# An antibody Fv against a Bacillales DNA-entry nuclease

The target was a DNA-entry nuclease from Bacillales, possibly a single domain of it.

Target sequence: MAGCMVEDRYPRITFDSLKRMKFHPSFHPNQGKTYTTEELEYLCRFYEFDHMRSIALALGRTEATVASKVDLLRQEGMFEYYKRSWNRKFESWKG

Starting Fv, with heavy (HC) and light (LC) chains each numbered sequentially: VH: QVQLQESGPGLVAPSQSLSITCTVSGFDQEIHPVNWVRQPPGKGLEWLGMIEWDGEKYYNSALKSRLSISKDNSKSQVFLKMNSLHTDDTARYYCAREYGSGMDYWGQGTTVTVSS VL: DIVLTQSPASLSASVGETVTITCRASGNIEDELAWYQQKQGKSPQLLVYYADKLLDGVPSRFSGSGSGTQYSLKINSLQPDDFGSYYCQHNYDFPMTFGGGTKLEIK

Co-folded model of the target and the binder:
Amino acid sequence: MAGCMVEDRYPRITFDSLKRMKFHPSFHPNQGKTYTTEELEYLCRFYEFDHMRSIALALGRTEATVASKVDLLRQEGMFEYYKRSWNRKFESWKG
Amino acid sequence: QVQLQESGPGLVAPSQSLSITCTVSGFDQEIHPVNWVRQPPGKGLEWLGMIEWDGEKYYNSALKSRLSISKDNSKSQVFLKMNSLHTDDTARYYCAREYGSGMDYWGQGTTVTVSS
Amino acid sequence: DIVLTQSPASLSASVGETVTITCRASGNIEDELAWYQQKQGKSPQLLVYYADKLLDGVPSRFSGSGSGTQYSLKINSLQPDDFGSYYCQHNYDFPMTFGGGTKLEIK
């Protein structure tokens, strides 16, 4: 569609050098927003088990941003707190 | 650089309400919840409650009918309110940030005396 | 609510001795335990979290251990600065609770 103006300025999906999806407004609506407690719990519960792209899409943030958040949580001693908090809180909810 | 500072009324009459403000700075408030803890003179530590960044709250079971914790994230402040005070509520009141299974930074505390 | 029972309630020891303080939980807390030191007139100071992880800056003569319902804080080669009160605390579920405390005094 070279030179066609009928196509809107719809952002294309692009990737960085690590094959991670770059920011896309349709896939990353929460990019730049602070995390809710539930989002931190989801992140910390599933980060070690699920594919990073799936987690990032579920959170509405880029894979790079999600990876950086986990690094911060581990550095600040809070990764395990949220991982355990999810099990504690939602186990009783489902009971 | 991490700081928590409590500000409270000092002296309060029985049956009145207590309000304490915790002002926090120097850390990521998004990932470190804030706890309230008190210590009566010469006694041990008693957890009162915790508030998370997004406003979720948890309270001491015995006190929850009298407690209210809230926050103003734009001012980096956390608030404790306790109603229907007794002389047994005389204590030093602390706020402290959550760190793993514990609380690594505490304010200096503010003493509240409940007396006629 | 999970109850933490500390023992002993008080303890006298000399500089250079090794002491152990215990904390028993009324239910399994899965290593979600912290230890604090409190000197008279001061705020509590975190020593150990997740039962055996030493907070940065805490002297290596302090160590935590245990699992399930049984936990201990060990202080090797007591220094004058180590005398004060010690508390355990869990955050396994809500409410969080503290142990009753152990007062460590100079003999």

All structures and binding effects described here were computed, and none was measured.

## The first and second HC loops

The first mutant of the starting design combined H to I at HC position 32 with D to T at HC position 54. HC H32 had hydrogen-bonded to target E76 and rested against E76 and M78, while HC D54 had hydrogen-bonded to both the side chain and backbone of target T37. The mutant came out far behind in the prediction, and no reliable binding pose emerged. Losing polar anchors at two separate sites was a plausible cause, though the effect could not be divided between the mutations.

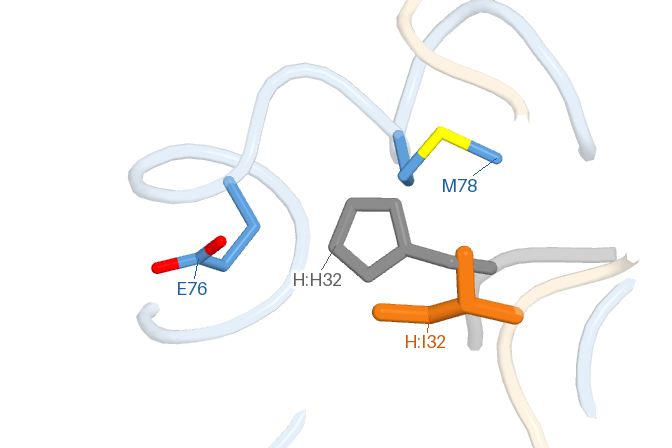
H to I at HC position 32, overlaid on the earlier pose beside target E76 and M78, with the old side chain gray, the new one orange and target residues blue. Here and below, any dashes link polar atoms that lie close in one sampled model; the discussion ignores those that don't recur across predictions.

Next came E to H at HC position 52. The glutamate had hydrogen-bonded to target T37 and formed a salt bridge with K89, but it also lay near the like-charged E41. This mutant scored above the starting design and became the template, the best design so far and the basis for further mutations. The histidine stayed against T37 and hydrogen-bonded to target Y81, which also gained a contact from HC M50. A largely neutral ring probably suited this spot better than an acid, although relief of repulsion was an incomplete explanation, since HC E56 now approached E41.

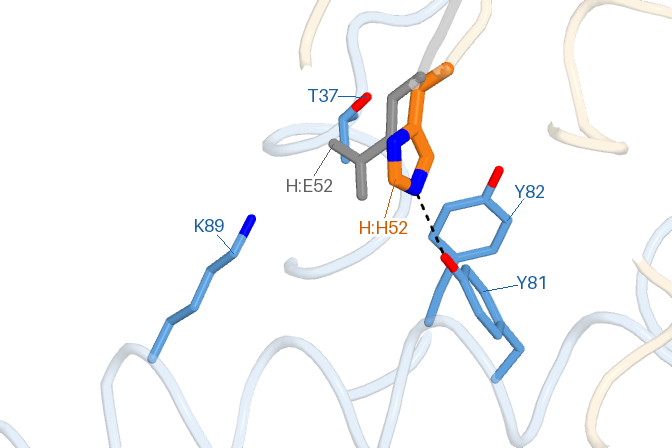
E to H at HC position 52, with target T37, Y81, Y82 and K89.

P to W at HC position 33 replaced a proline that lay against target Y81. The prediction placed the mutant behind the template. Tryptophan touched target T37 and Y81 and hydrogen-bonded to Y82, but HC H52 and M50 lost their interactions with Y81. The large indole seemed to make its contacts at the expense of its neighbors.

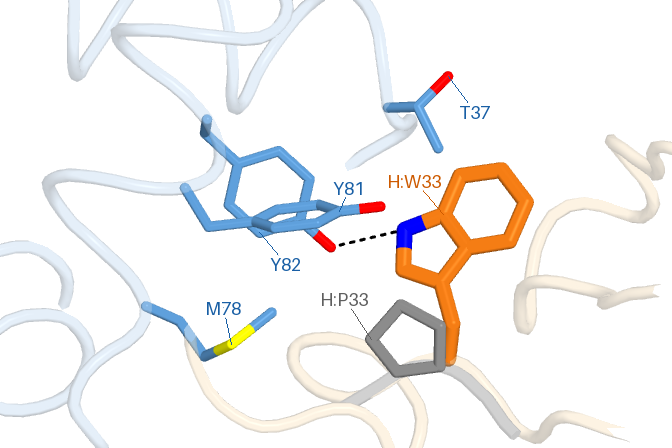
P to W at HC position 33, with target T37, M78, Y81 and Y82.

D to N at HC position 54 was paired with Y to R at HC position 58. The aspartate had lain against target T36 and T37, hydrogen-bonding to the side chain and backbone of T37, and the tyrosine had hydrogen-bonded to target K89. The pair scored below the template. Asparagine kept the bond to the T37 side chain but moved its backbone bond to target Y35, and arginine found no lasting partner. An acid may have suited the exposed backbone at the start of the T37 helix, or arginine may have been unwelcome near K89; the mutant could not distinguish the two.

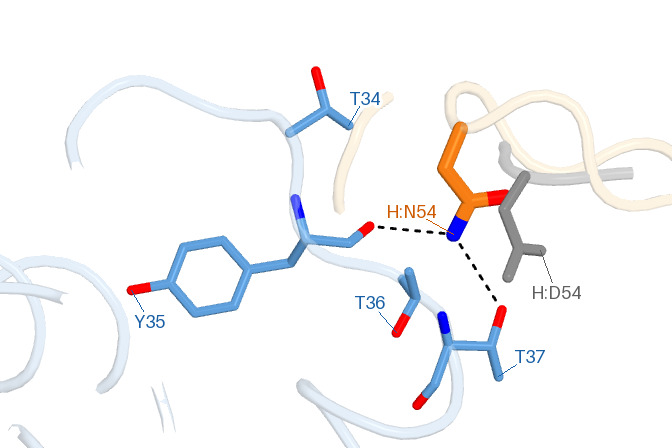
D to N at HC position 54, with target T34, Y35, T36 and T37.

## The first LC loop

E to G at LC position 30 removed the side chain from a residue that had bonded to target R84 through its backbone. The mutant came out ahead in the prediction and took over as the template. Glycine preserved the backbone hydrogen bond, and nearby LC E32 recovered a salt bridge with target R88 that had been present in the starting design. The glutamate side chain was apparently dispensable, and its removal may have eased the crowding of acids in this loop.

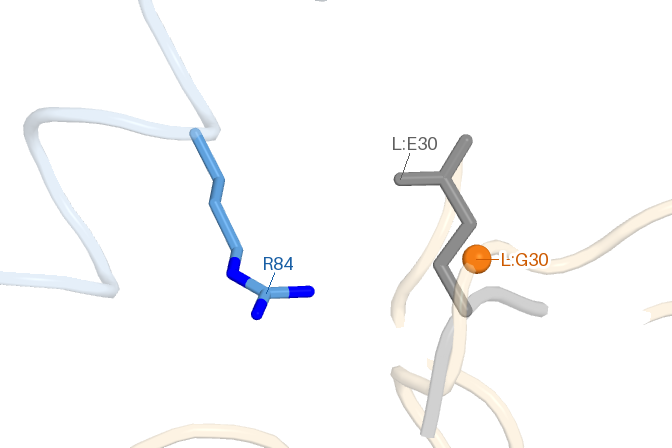
E to G at LC position 30, with target R84.

## The HC loops along the target's helices and turns

I to F at HC position 31 was tested together with G to I at HC position 100. The isoleucine had nestled against target L72, L73 and E76, with its backbone bonded to Y82, while the glycine had only grazed target G77, M78 and Y81. This mutant scored far below the template. Phenylalanine extended its reach to target L40, K69 and M78, and the new isoleucine pressed on G77, but HC E30 lost its packing against target T34 and Y35. Added bulk at either site may have shifted the fit, and the wider contact did not compensate.

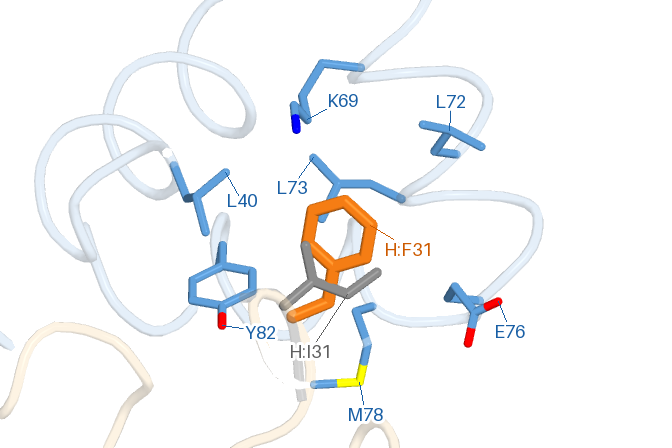
I to F at HC position 31, with target L40, K69, L72, L73, E76, M78 and Y82.

Y to F at HC position 99 took the hydroxyl from a ring that covered target E76 and G77. The result was level with the template, which was retained. Phenylalanine covered the same residues, suggesting that the hydroxyl contributed little.

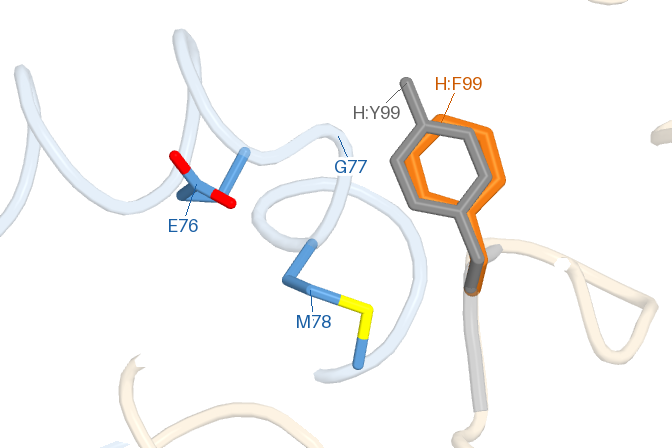
Y to F at HC position 99, with target E76, G77 and M78.

The proline against target Y81 was then changed again, by P to Q at HC position 33. The mutant fell far behind in the prediction and yielded no dependable pose. Taken with the tryptophan result, this suggested that the site favored proline's compact shape, its restraint on the loop backbone, or both.

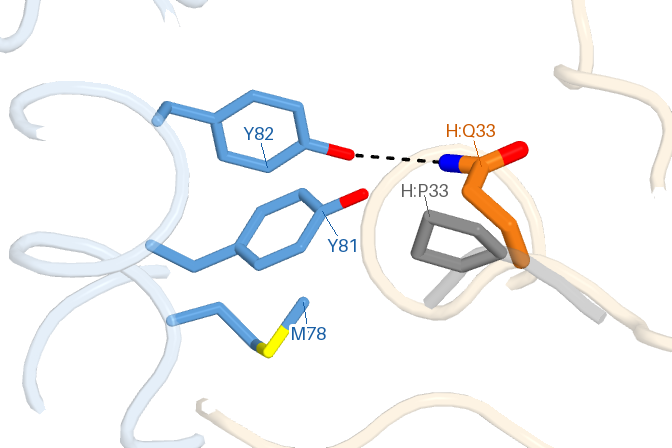
P to Q at HC position 33, with target M78, Y81 and Y82.

E to D at HC position 30 shortened an acid that had touched target T34 and Y35, hydrogen-bonded to the Y35 backbone and paired with K69. It scored about the same as the template and was not adopted. Aspartate kept the T34 contact and the K69 salt bridge but no longer reached Y35. Either acid seemed adequate, with the Y35 contacts apparently expendable.

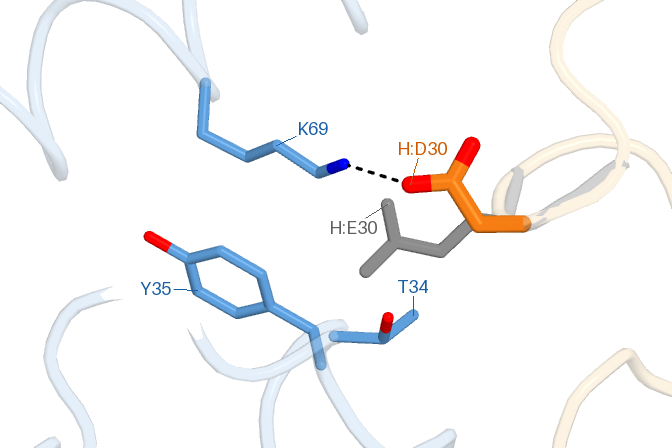
E to D at HC position 30, with target T34, Y35 and K69.

D to N at HC position 28 neutralized a residue that just brushed target L72. The prediction was essentially unchanged, and the template stood. Asparagine was equally peripheral, which probably explained why its charge mattered so little. HC E30 lost its Y35 contacts and HC W53 its hydrogen bond to target T34, without evident cost.

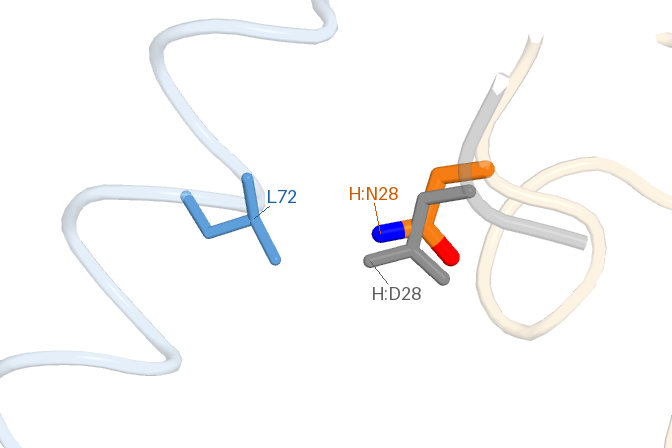
D to N at HC position 28, with target L72.

## The interface from target E76 to R88

G to A at LC position 30 added a methyl group where the backbone had bonded to target R84. The mutant tied with the template, and glycine was kept. Alanine made no persistent contact and LC E32 lost its salt bridge with target R88, while LC D93 came to rest against R88. The earlier gain therefore probably owed more to removing glutamate than to glycine itself or to that salt bridge.

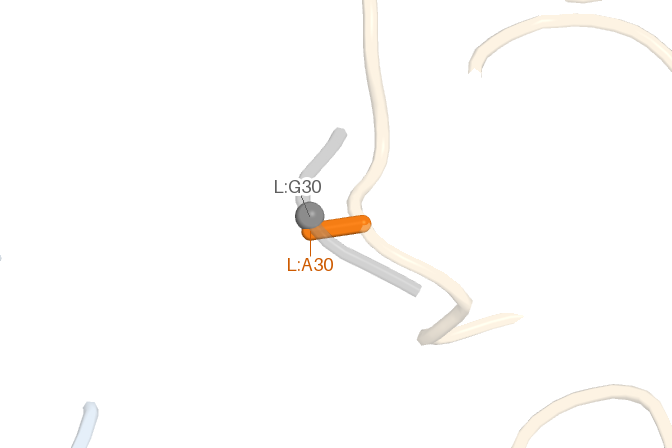
G to A at LC position 30, with no target residue close enough to be drawn.

Y to N at LC position 50 replaced a ring that had lain against target E80 and R84 and hydrogen-bonded to the backbone of Y81. It came out neither ahead nor behind in the prediction and was set aside. Asparagine only skimmed R84, and LC G30 lost its bond to that arginine. Despite its contacts, the tyrosine appeared to supply little of the predicted binding.

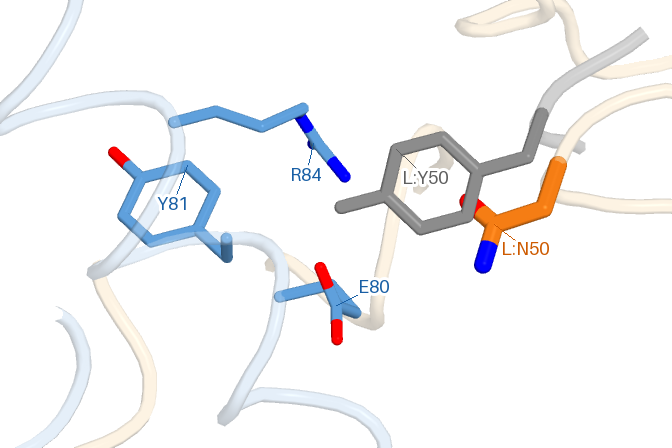
Y to N at LC position 50, with target E80, Y81 and R84.

H to V at HC position 32 changed, this time alone, the histidine that hydrogen-bonded to target E76 and packed against E76 and M78. The mutant scored far below the template. Valine still touched E76 but could not hydrogen-bond to it, and it no longer reached M78. A branched hydrocarbon was probably a poor partner for the target's carboxylate. This was consistent with the first mutant, which had placed isoleucine here.

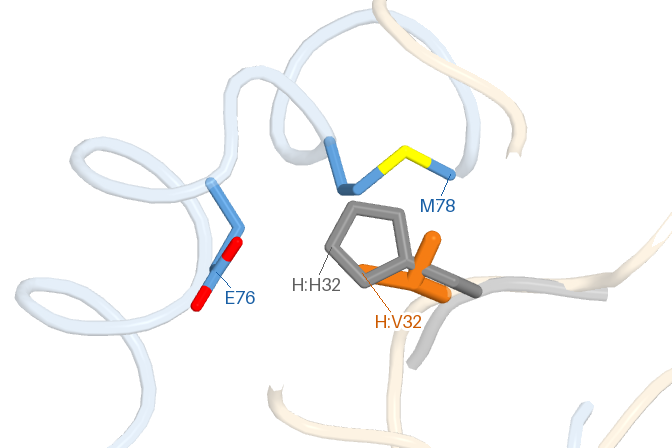
H to V at HC position 32, with target E76 and M78.

Y to H at LC position 50 put a smaller ring in place of the tyrosine that contacted target E80, Y81 and R84. Again the score was on a par with the template, so tyrosine stayed. Histidine had no stable contact with the target. Target R84 exchanged the backbone of LC G30 for those of HC G100 and LC N91, and target R88 exchanged LC E32 for LC D93. These long, flexible arginines seemed able to find alternative partners, which may have made this edge forgiving.

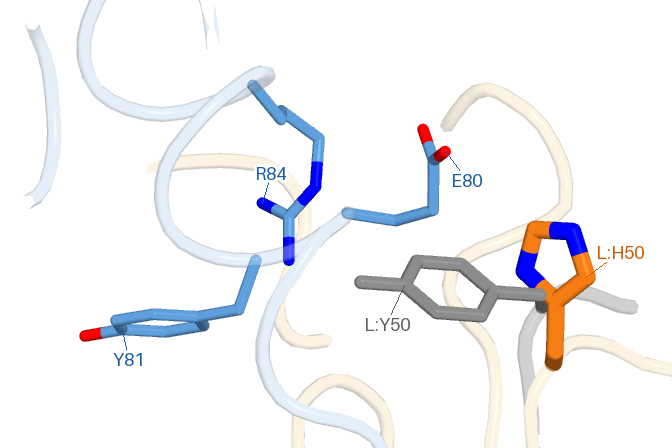
Y to H at LC position 50, with target E80, Y81 and R84.

## The third loops of both chains

E to Q at HC position 98 was combined with P to T at LC position 95. The glutamate had sat against target M78 and Y81, and the proline had made no sustained target contact. The mutant came out ahead in the prediction, and both mutations entered the template. Glutamine retained the M78 and Y81 contacts, and threonine stayed clear of the target, but its neighbor LC F94 now packed against target R88 and K89. A neutral amide may have been easier to bury than an acid, or the loss of proline may have let F94 settle onto the helix. Neither mutation was tested alone.

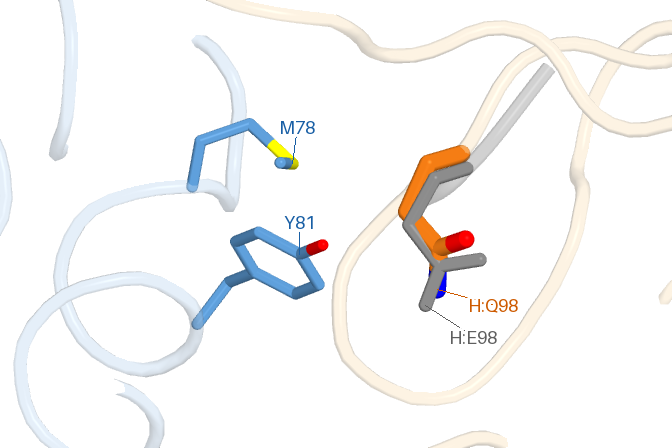
E to Q at HC position 98, with target M78 and Y81.

Y to R at HC position 99 replaced the ring over target E76 and G77 with a long, basic side chain. The mutant scored level with the template and was not carried forward. Arginine covered the same residues and hydrogen-bonded to the E76 backbone, without forming a salt bridge. As with phenylalanine, covering this surface seemed to be enough.

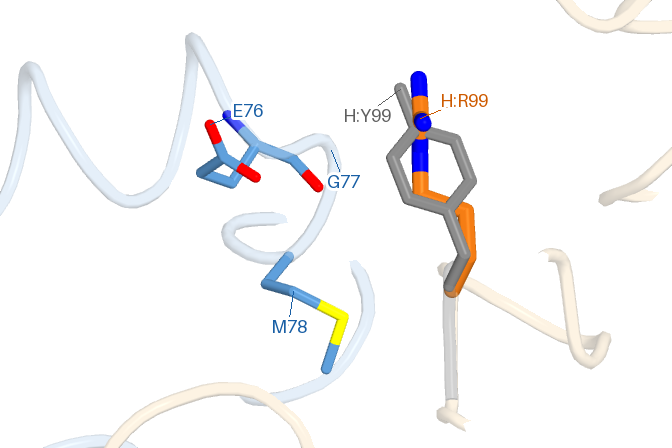
Y to R at HC position 99, with target E76, G77 and M78.

## The interface as a whole

The best design carried E to H at HC position 52, E to Q at HC position 98, E to G at LC position 30 and P to T at LC position 95. It scored far above the starting design, with a confidently predicted interface.

Final sequence: VH: QVQLQESGPGLVAPSQSLSITCTVSGFDQEIHPVNWVRQPPGKGLEWLGMIHWDGEKYYNSALKSRLSISKDNSKSQVFLKMNSLHTDDTARYYCARQYGSGMDYWGQGTTVTVSS VL: DIVLTQSPASLSASVGETVTITCRASGNIGDELAWYQQKQGKSPQLLVYYADKLLDGVPSRFSGSGSGTQYSLKINSLQPDDFGSYYCQHNYDFTMTFGGGTKLEIK

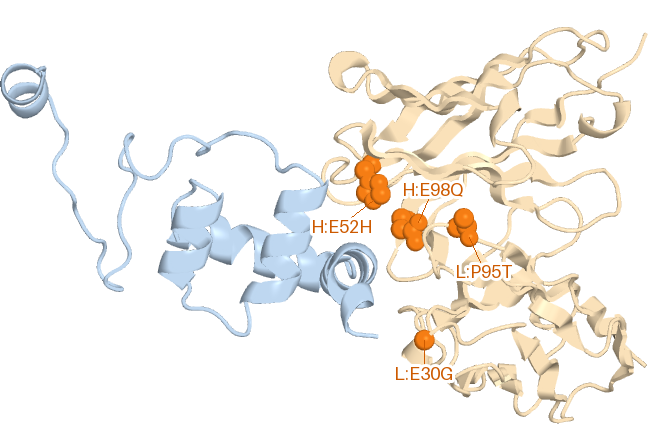
The whole final complex, with the target pale blue, the binder pale orange and side chains that differ from the start as orange spheres.

The predictions favored a close fit around target E76, M78 and Y81. The clearest preferences were for a hydrogen-bonding histidine at HC position 32, a compact proline at HC position 33, and histidine over glutamate at HC position 52. Evidence from paired mutations, which was less direct, supported isoleucine at HC position 31 against target L72 and L73, aspartate at HC position 54 against target T37, tyrosine at HC position 58 and glycine at HC position 100. It also supported glutamine at HC position 98 together with threonine at LC position 95.

The edges were more permissive. Either acid served at HC position 30 opposite target K69, glycine or alanine served at LC position 30, and HC positions 28 and 99 and LC position 50 tolerated every replacement tried. The predictions argued against branched hydrocarbons at HC position 32, against extra bulk near the center even when it added contacts, and against keeping an acid merely because a basic target residue lay nearby.